Side-chain choices in a minibinder for a Clostridium head decoration protein

The site on this Clostridium head decoration protein mixes hydrophobic strand residues with polar and charged loop residues. A 66-residue helical minibinder has to cover the greasy part without stranding the polar groups beside it. Every structure and binding verdict here comes from computation, with no experiment behind it.

Target: MRQSSYTLGAKQNKLRLIAGDHFISLPLKIRKGDVKTLLDSNEVLLAGTLITEDGKPVTSTTTTTDAWGVVYQDVSFKGSMSPTANADDATEVVPIFVHGALYESAVKFNADDAIKAVEKAALKLIIFGE

Starting binder: SREEIREAAAFGDSLSPAERAELVARYRPEFERYLREDLGVRLEDLSPEVQQNHAAFFVGRRRARQ

The predicted pose of the binder on its target:
Amino acid sequence: MRQSSYTLGAKQNKLRLIAGDHFISLPLKIRKGDVKTLLDSNEVLLAGTLITEDGKPVTSTTTTTDAWGVVYQDVSFKGSMSPTANADDATEVVPIFVHGALYESAVKFNADDAIKAVEKAALKLIIFGE
Amino acid sequence: SREEIREAAAFGDSLSPAERAELVARYRPEFERYLREDLGVRLEDLSPEVQQNHAAFFVGRRRARQ
Repeated sequence: MRQSSYTLGAKQNKLRLIAGDHFISLPLKIRKGDVKTLLDSNEVLLAGTLITEDGKPVTSTTTTTDAWGVVYQDVSFKGSMSPTANADDATEVVPIFVHGALYESAVKFNADDAIKAVEKAALKLIIFGE
Repeated sequence: SREEIREAAAFGDSLSPAERAELVARYRPEFERYLREDLGVRLEDLSPEVQQNHAAFFVGRRRARQ
């Protein structure tokens, strides 16, 4: 089965495609506790955030990164249902952009230019535009 | 599917840069059309490395679909 599109929700303006609507996003079940450091003050995982294949924060250096994809839409973890007594075990399904074209400025790359270059090179199935 | 995407990426990763460049040339008409019509980019605007990575993925997806 091919996923060439994803239901476009409330966050159409967070990531802008260069020109085309065709892209590949994959749903990833992400545990709140795993991404706690990435959530904003409203407990939202913001579009443009880099993520690992395991649904965890990326670790990037001037030579390596485990960046796998880009969060495509904002996802709120506020009040998310947990299957256990631990609220951090709550999960949400997050759309992860893995192939297509994105505006470079829409992606939350590392602030260090050398590390950013490593992250861009690792995302080799994503075309970055102006 | 997730498996198809992984298969296509693995195919591309298994190739040398020279082999990827060969795919750009061999599949140029279809690959260029895909870039323009589906991704909204032009082949001539991409670096050779980006062309090679995406051509290998394009071919890998065709192989996975059969």

At the start, binder I5 and F57 rest on target I24, while binder R6 and D13 form salt bridges with target E53 and K124. All substitutions are in the binder, and each variant is built on and compared with the best design so far.

1. H to T at position 54, in helix 3. The histidine hydrogen-bonds to the backbone of target K124 and lies against L125, I126 and I127. Predicted affinity falls sharply, and no reliable pose emerges. Threonine may be too short to cover this patch, and its beta branch suits a helix poorly.

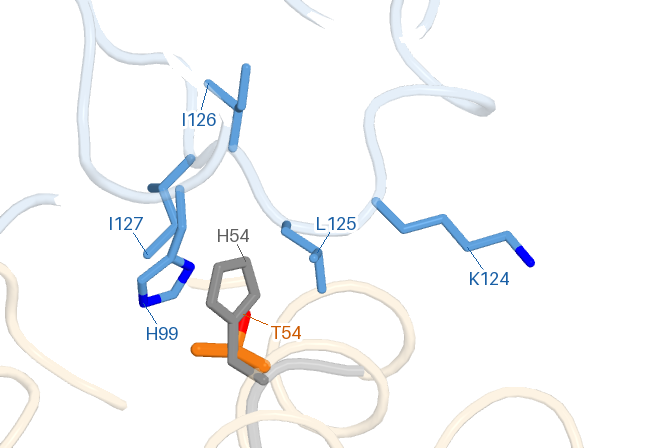
H to T at position 54 near target K124, L125 and I127, with the old side chain gray, the new one orange and target residues blue. These views use one predicted model apiece and draw its polar contacts as dashes; the text counts only contacts that most of the models share.

2. E to L at position 4 and H to L at position 54. E4, in helix 1, grazes target M1, and H54 has the contacts just described. The modelled interaction gets stronger, and both substitutions are carried forward. L4 makes no lasting contact, while L54 gives up the hydrogen bond but covers target L125 and I127. A good hydrophobic match there is plausible, though neither substitution is tested alone.

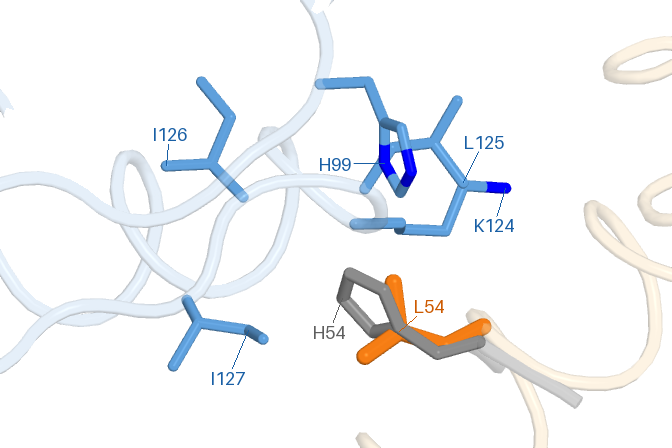
H to L at position 54, beside target K124, L125 and I127.

3. I to G at position 5 and R to I at position 61. I5 sits on target I24 and L26, and R61, in helix 3, also leans on I24. This variant is far less likely to bind, by the model, and has no dependable pose. Glycine removes a hydrophobic contact and tends to loosen helices, but the isoleucine may share the blame.

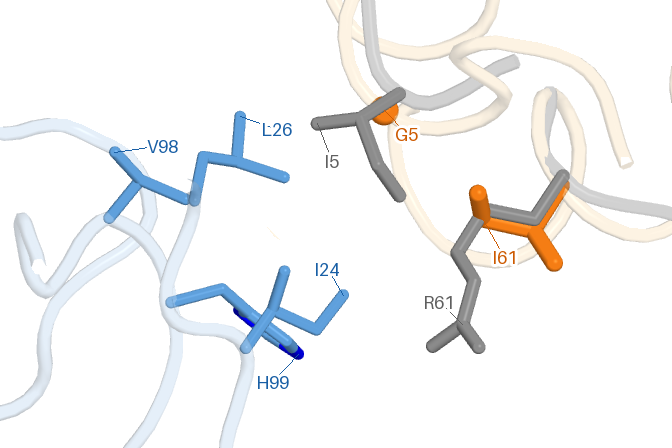
I to G at position 5 and R to I at position 61, overlaid on the earlier pose near target I24 and L26.

4. F to L at position 31, in helix 2. The phenylalanine has no consistent contact with the target. Predicted affinity drops steeply, and the binder's placement becomes uncertain. Interface contacts cannot explain this, but the ring may support the binder's own fold.

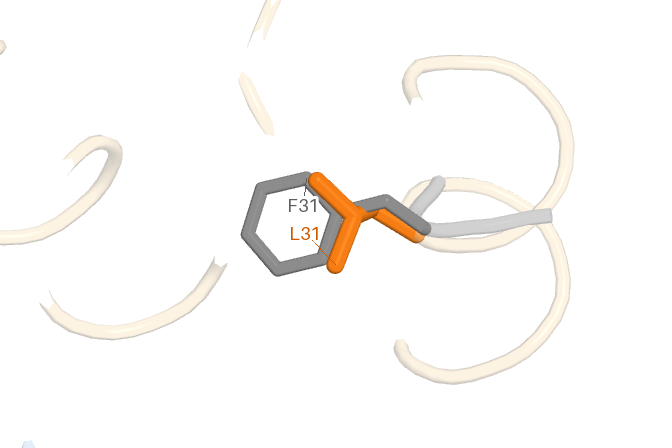
F to L at position 31, overlaid on the earlier pose, with no target residue close enough to draw.

5. E to N at position 37 and L to R at position 46. E37, in helix 2, brushes target G20, and the loop residue L46 rests on I127. The modelled interaction weakens. N37 makes no regular contact, and R46 still reaches I127, perhaps at the cost of putting charge beside a hydrocarbon. Binder Y34 and L39 gain contacts with target H22, but binder R2 loses its hydrogen bond to the target's P27 backbone.

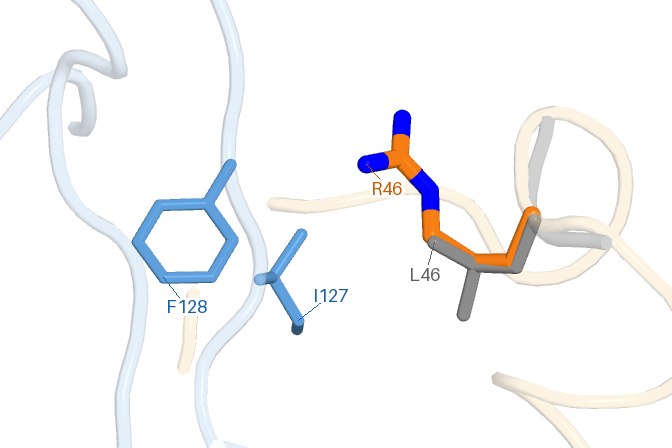
L to R at position 46, next to target I127 and F128.

6. L to Y at position 39 and F to I at position 57. L39, in helix 2, lightly touches target A19, H22, H99, G100, A101 and I127. F57, in helix 3, lies on I24, H99 and L125. Predicted binding is much weaker, with no trustworthy pose. Tyrosine may crowd an enclosed spot, or isoleucine may fail to replace the broad ring.

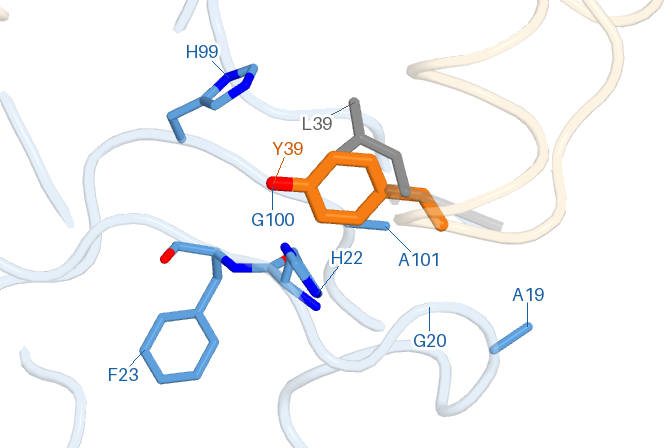
L to Y at position 39, overlaid on the earlier pose near target H22, H99 and A101.

7. D to E at position 13 and G to K at position 40. D13, in helix 1, pairs with target K124, and the loop residue G40 skims A19. Predicted affinity falls. K40 settles against target A19 and G20, but E13 no longer makes the salt bridge, and binder D38 loses its backbone hydrogen bond to target H22. Those losses may outweigh new H22 contacts from binder Y34.

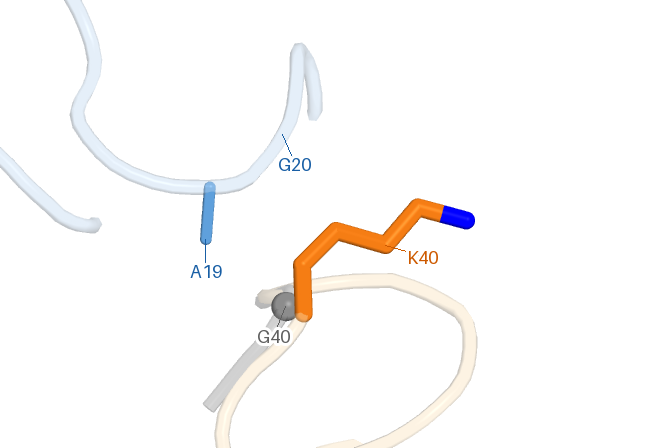
G to K at position 40, beside target A19 and G20.

8. R to L at position 2 and A to E at position 9, both in helix 1. R2 hydrogen-bonds to the backbone of target P27, and A9 just reaches L125. The model rates this variant less likely to bind. L2 trades the hydrogen bond for contact with target L26, while E9 meets L125 but sits near target E53. Repulsion between the two acids could contribute, despite added contacts at target H22.

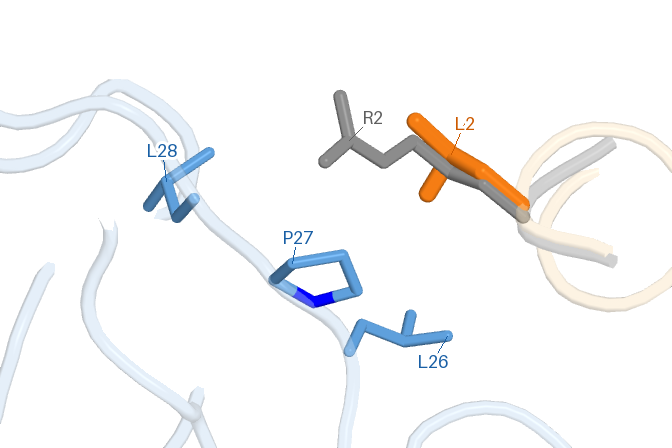
R to L at position 2, near target L26, P27 and L28.

9. V to M at position 41, in the loop after helix 2. The valine nestles against target I127. The modelled interaction gets much weaker. Methionine still touches I127, but the backbone hydrogen bond between binder D38 and target H22 disappears, suggesting that the longer side chain pushes this segment out of place.

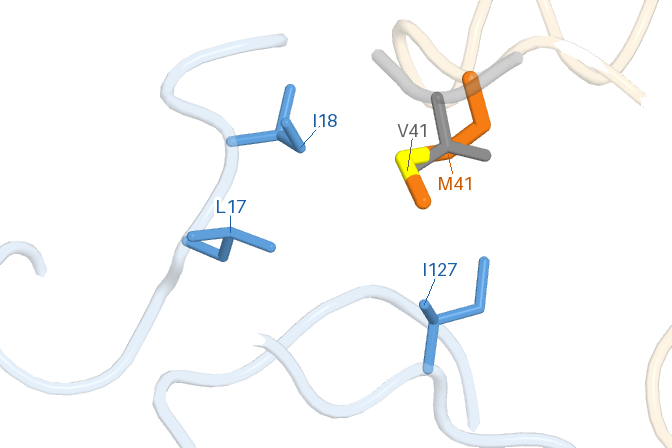
V to M at position 41, with target L17, I18 and I127.

10. L to T at position 39 and F to L at position 57. L39 sits loosely among target residues including H22 and H99, while F57 spans I24, H99 and L125. Predicted affinity plunges, leaving no credible pose. Both side chains shrink, so lost packing is a reasonable guess. As in variant 6, the two positions cannot be judged separately.

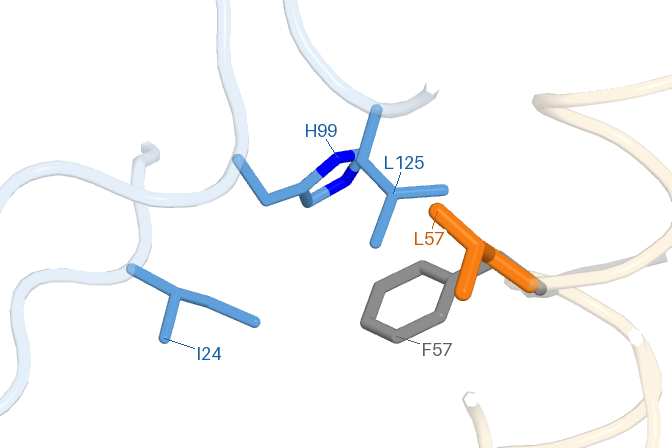
F to L at position 57, overlaid on the earlier pose near target I24, H99 and L125.

11. I to Y at position 5. The isoleucine covers target I24 and L26. Predicted affinity is essentially unchanged, so isoleucine stays. Tyrosine keeps both contacts and adds target V98 and L125. There is evidently room for a ring in the model, though the cost of partly burying a hydroxyl may cancel the extra packing.

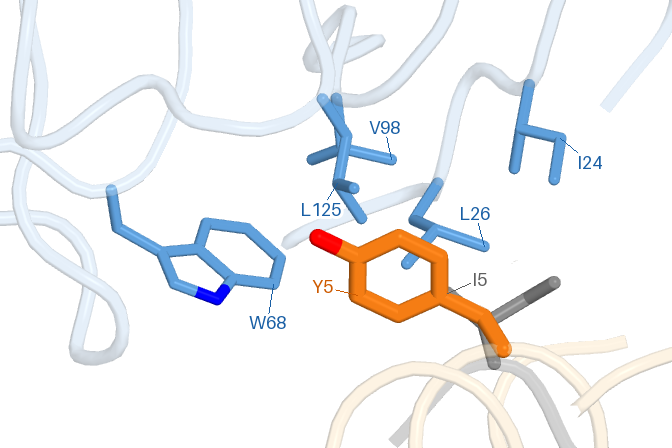
I to Y at position 5, among target I24, L26, V98 and L125.

12. D to Q at position 38 and V to L at position 41. D38, in helix 2, lies against target H22 and shares a backbone hydrogen bond with it, while V41 touches I127. By the model, binding becomes far less likely. Both replacements keep those contacts, and binder R2 and L39 even gain some, so the contacts leave the drop unexplained.

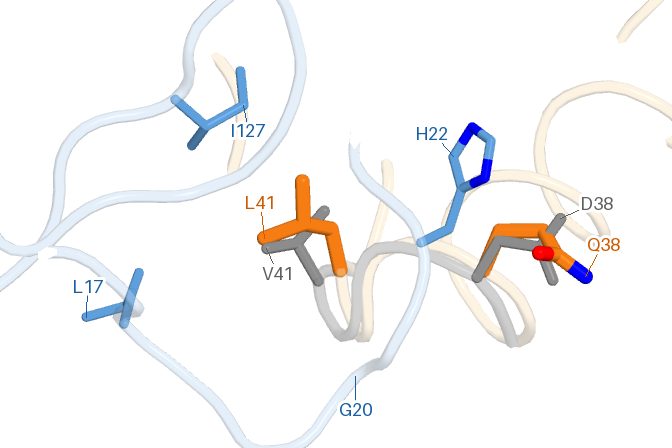
D to Q at position 38 and V to L at position 41, near target H22 and I127.

13. I to F at position 5 and A to V at position 9. I5 rests on target I24 and L26, and A9 grazes L125. Predicted affinity rises, and both substitutions are kept. F5 extends to target V98 and L125, while V9 still only brushes L125. Binder Y34 gains a hydrogen bond and packing with target H22, and binder L39 settles onto H99. A ring without tyrosine's hydroxyl may suit this greasy patch, but valine's share is unknown.

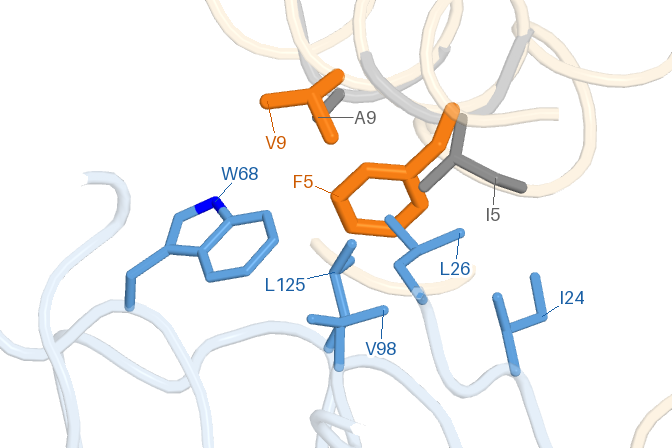
I to F at position 5 and A to V at position 9, near target I24, L26, V98 and L125.

14. D to L at position 38 and V to L at position 41. D38 makes its backbone hydrogen bond with target H22, and V41 contacts I127. The modelled interaction gets weaker. L38 touches H22 without that bond, L41 hardly reaches I127, and binder L39 and L46 lose I127 altogether. Although binder F5 picks up target W68, the loop seems to fit less well.

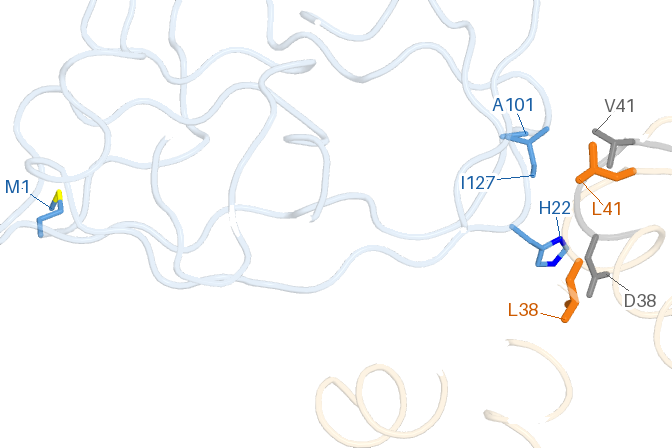
D to L at position 38 and V to L at position 41, with target H22, A101 and I127.

15. R to M at position 61. The arginine leans on target I24. This variant is more likely to bind, by the model, and becomes the best design so far. Methionine has no persistent target contact, so new packing does not explain the gain. Removing a charge from the edge of a hydrophobic patch might.

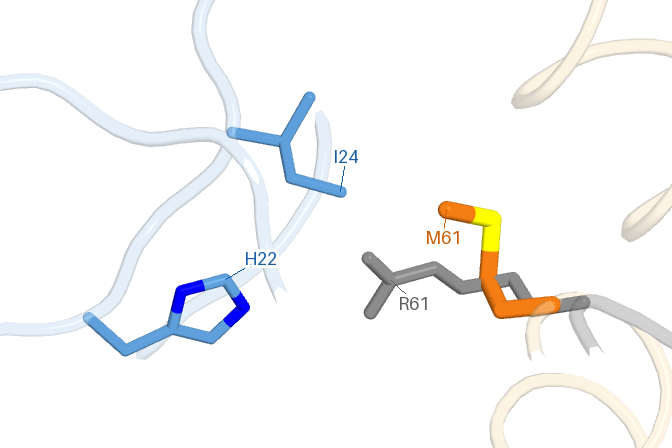
R to M at position 61, near target H22 and I24.

16. D to W at position 13 and R to Y at position 65. D13 forms the salt bridge with target K124, while R65, in helix 3, has no regular target contact. Predicted affinity falls a long way. W13 lies across target K124 and L125, Y65 stays clear, and binder Y34 loses its hydrogen bond to target H22. Hydrophobic bulk is probably a poor trade for the charge pair, though position 65 may also matter.

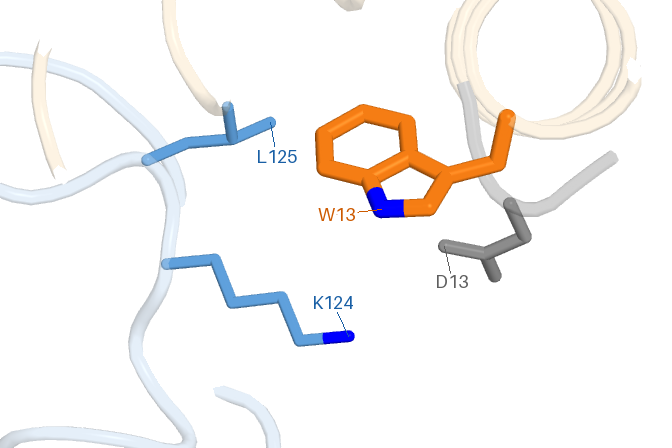
D to W at position 13, beside target K124 and L125.

17. E to Y at position 37 and R to T at position 62, in helices 2 and 3. Neither original residue holds a contact with the target. The modelled interaction weakens. Neither replacement makes a lasting contact either, so the cause may lie within the binder, perhaps in helix stability.

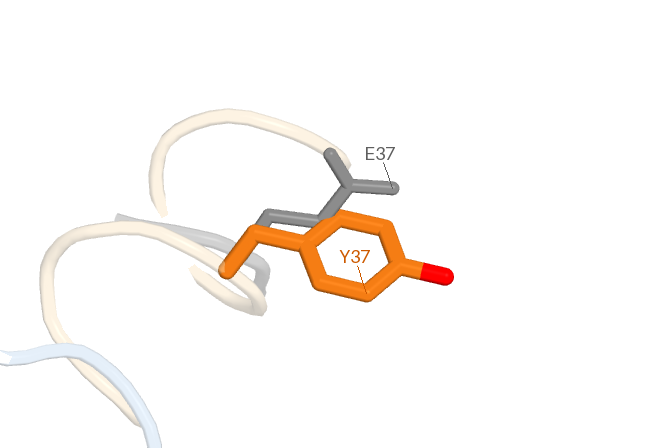
E to Y at position 37, with no target residue close enough to draw.

The best design overall is variant 15, which carries L4, F5, V9, L54 and M61. Its predicted binding is far stronger than the starting design's, and its interface is modelled with confidence.

Final binder: SRELFREAVAFGDSLSPAERAELVARYRPEFERYLREDLGVRLEDLSPEVQQNLAAFFVGMRRARQ

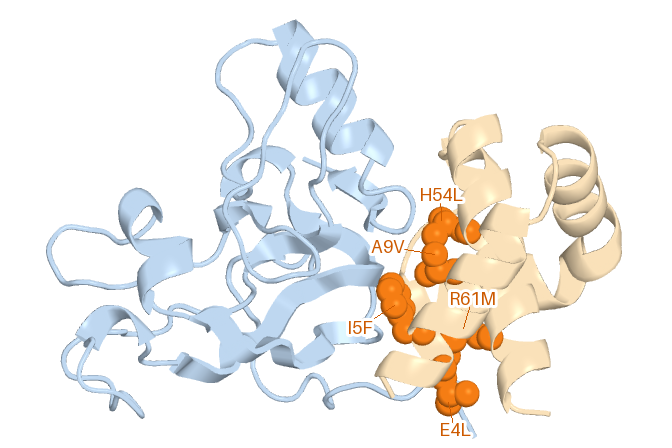
The final complex, with the target pale blue, the binder pale orange and side chains that differ from the start shown as orange spheres.

For this target, the predictions favor broad hydrophobic coverage. Binder F5 and F57 spread their rings over target I24 and L125, with F5 also reaching L26 and V98, and F57 reaching H99. Binder L54 bridges target L125 and I127, while L39, a compact V41 and L46 gather around I127. Around that patch, the favored design keeps binder R6 paired with target E53 and a short acid, D13, paired with target K124. Binder Y34 hydrogen-bonds to target H22 and H99, and the backbone of binder D38 bonds to target D21 and H22.

The predictions argue against threonine at binder position 54, shrinking F31 or enlarging V41, and prefer methionine to arginine at 61. Less certainly, since these come from paired substitutions, they discourage glycine at 5, an acid at 9, a charge at 46, and replacing D13, D38, L39 or F57.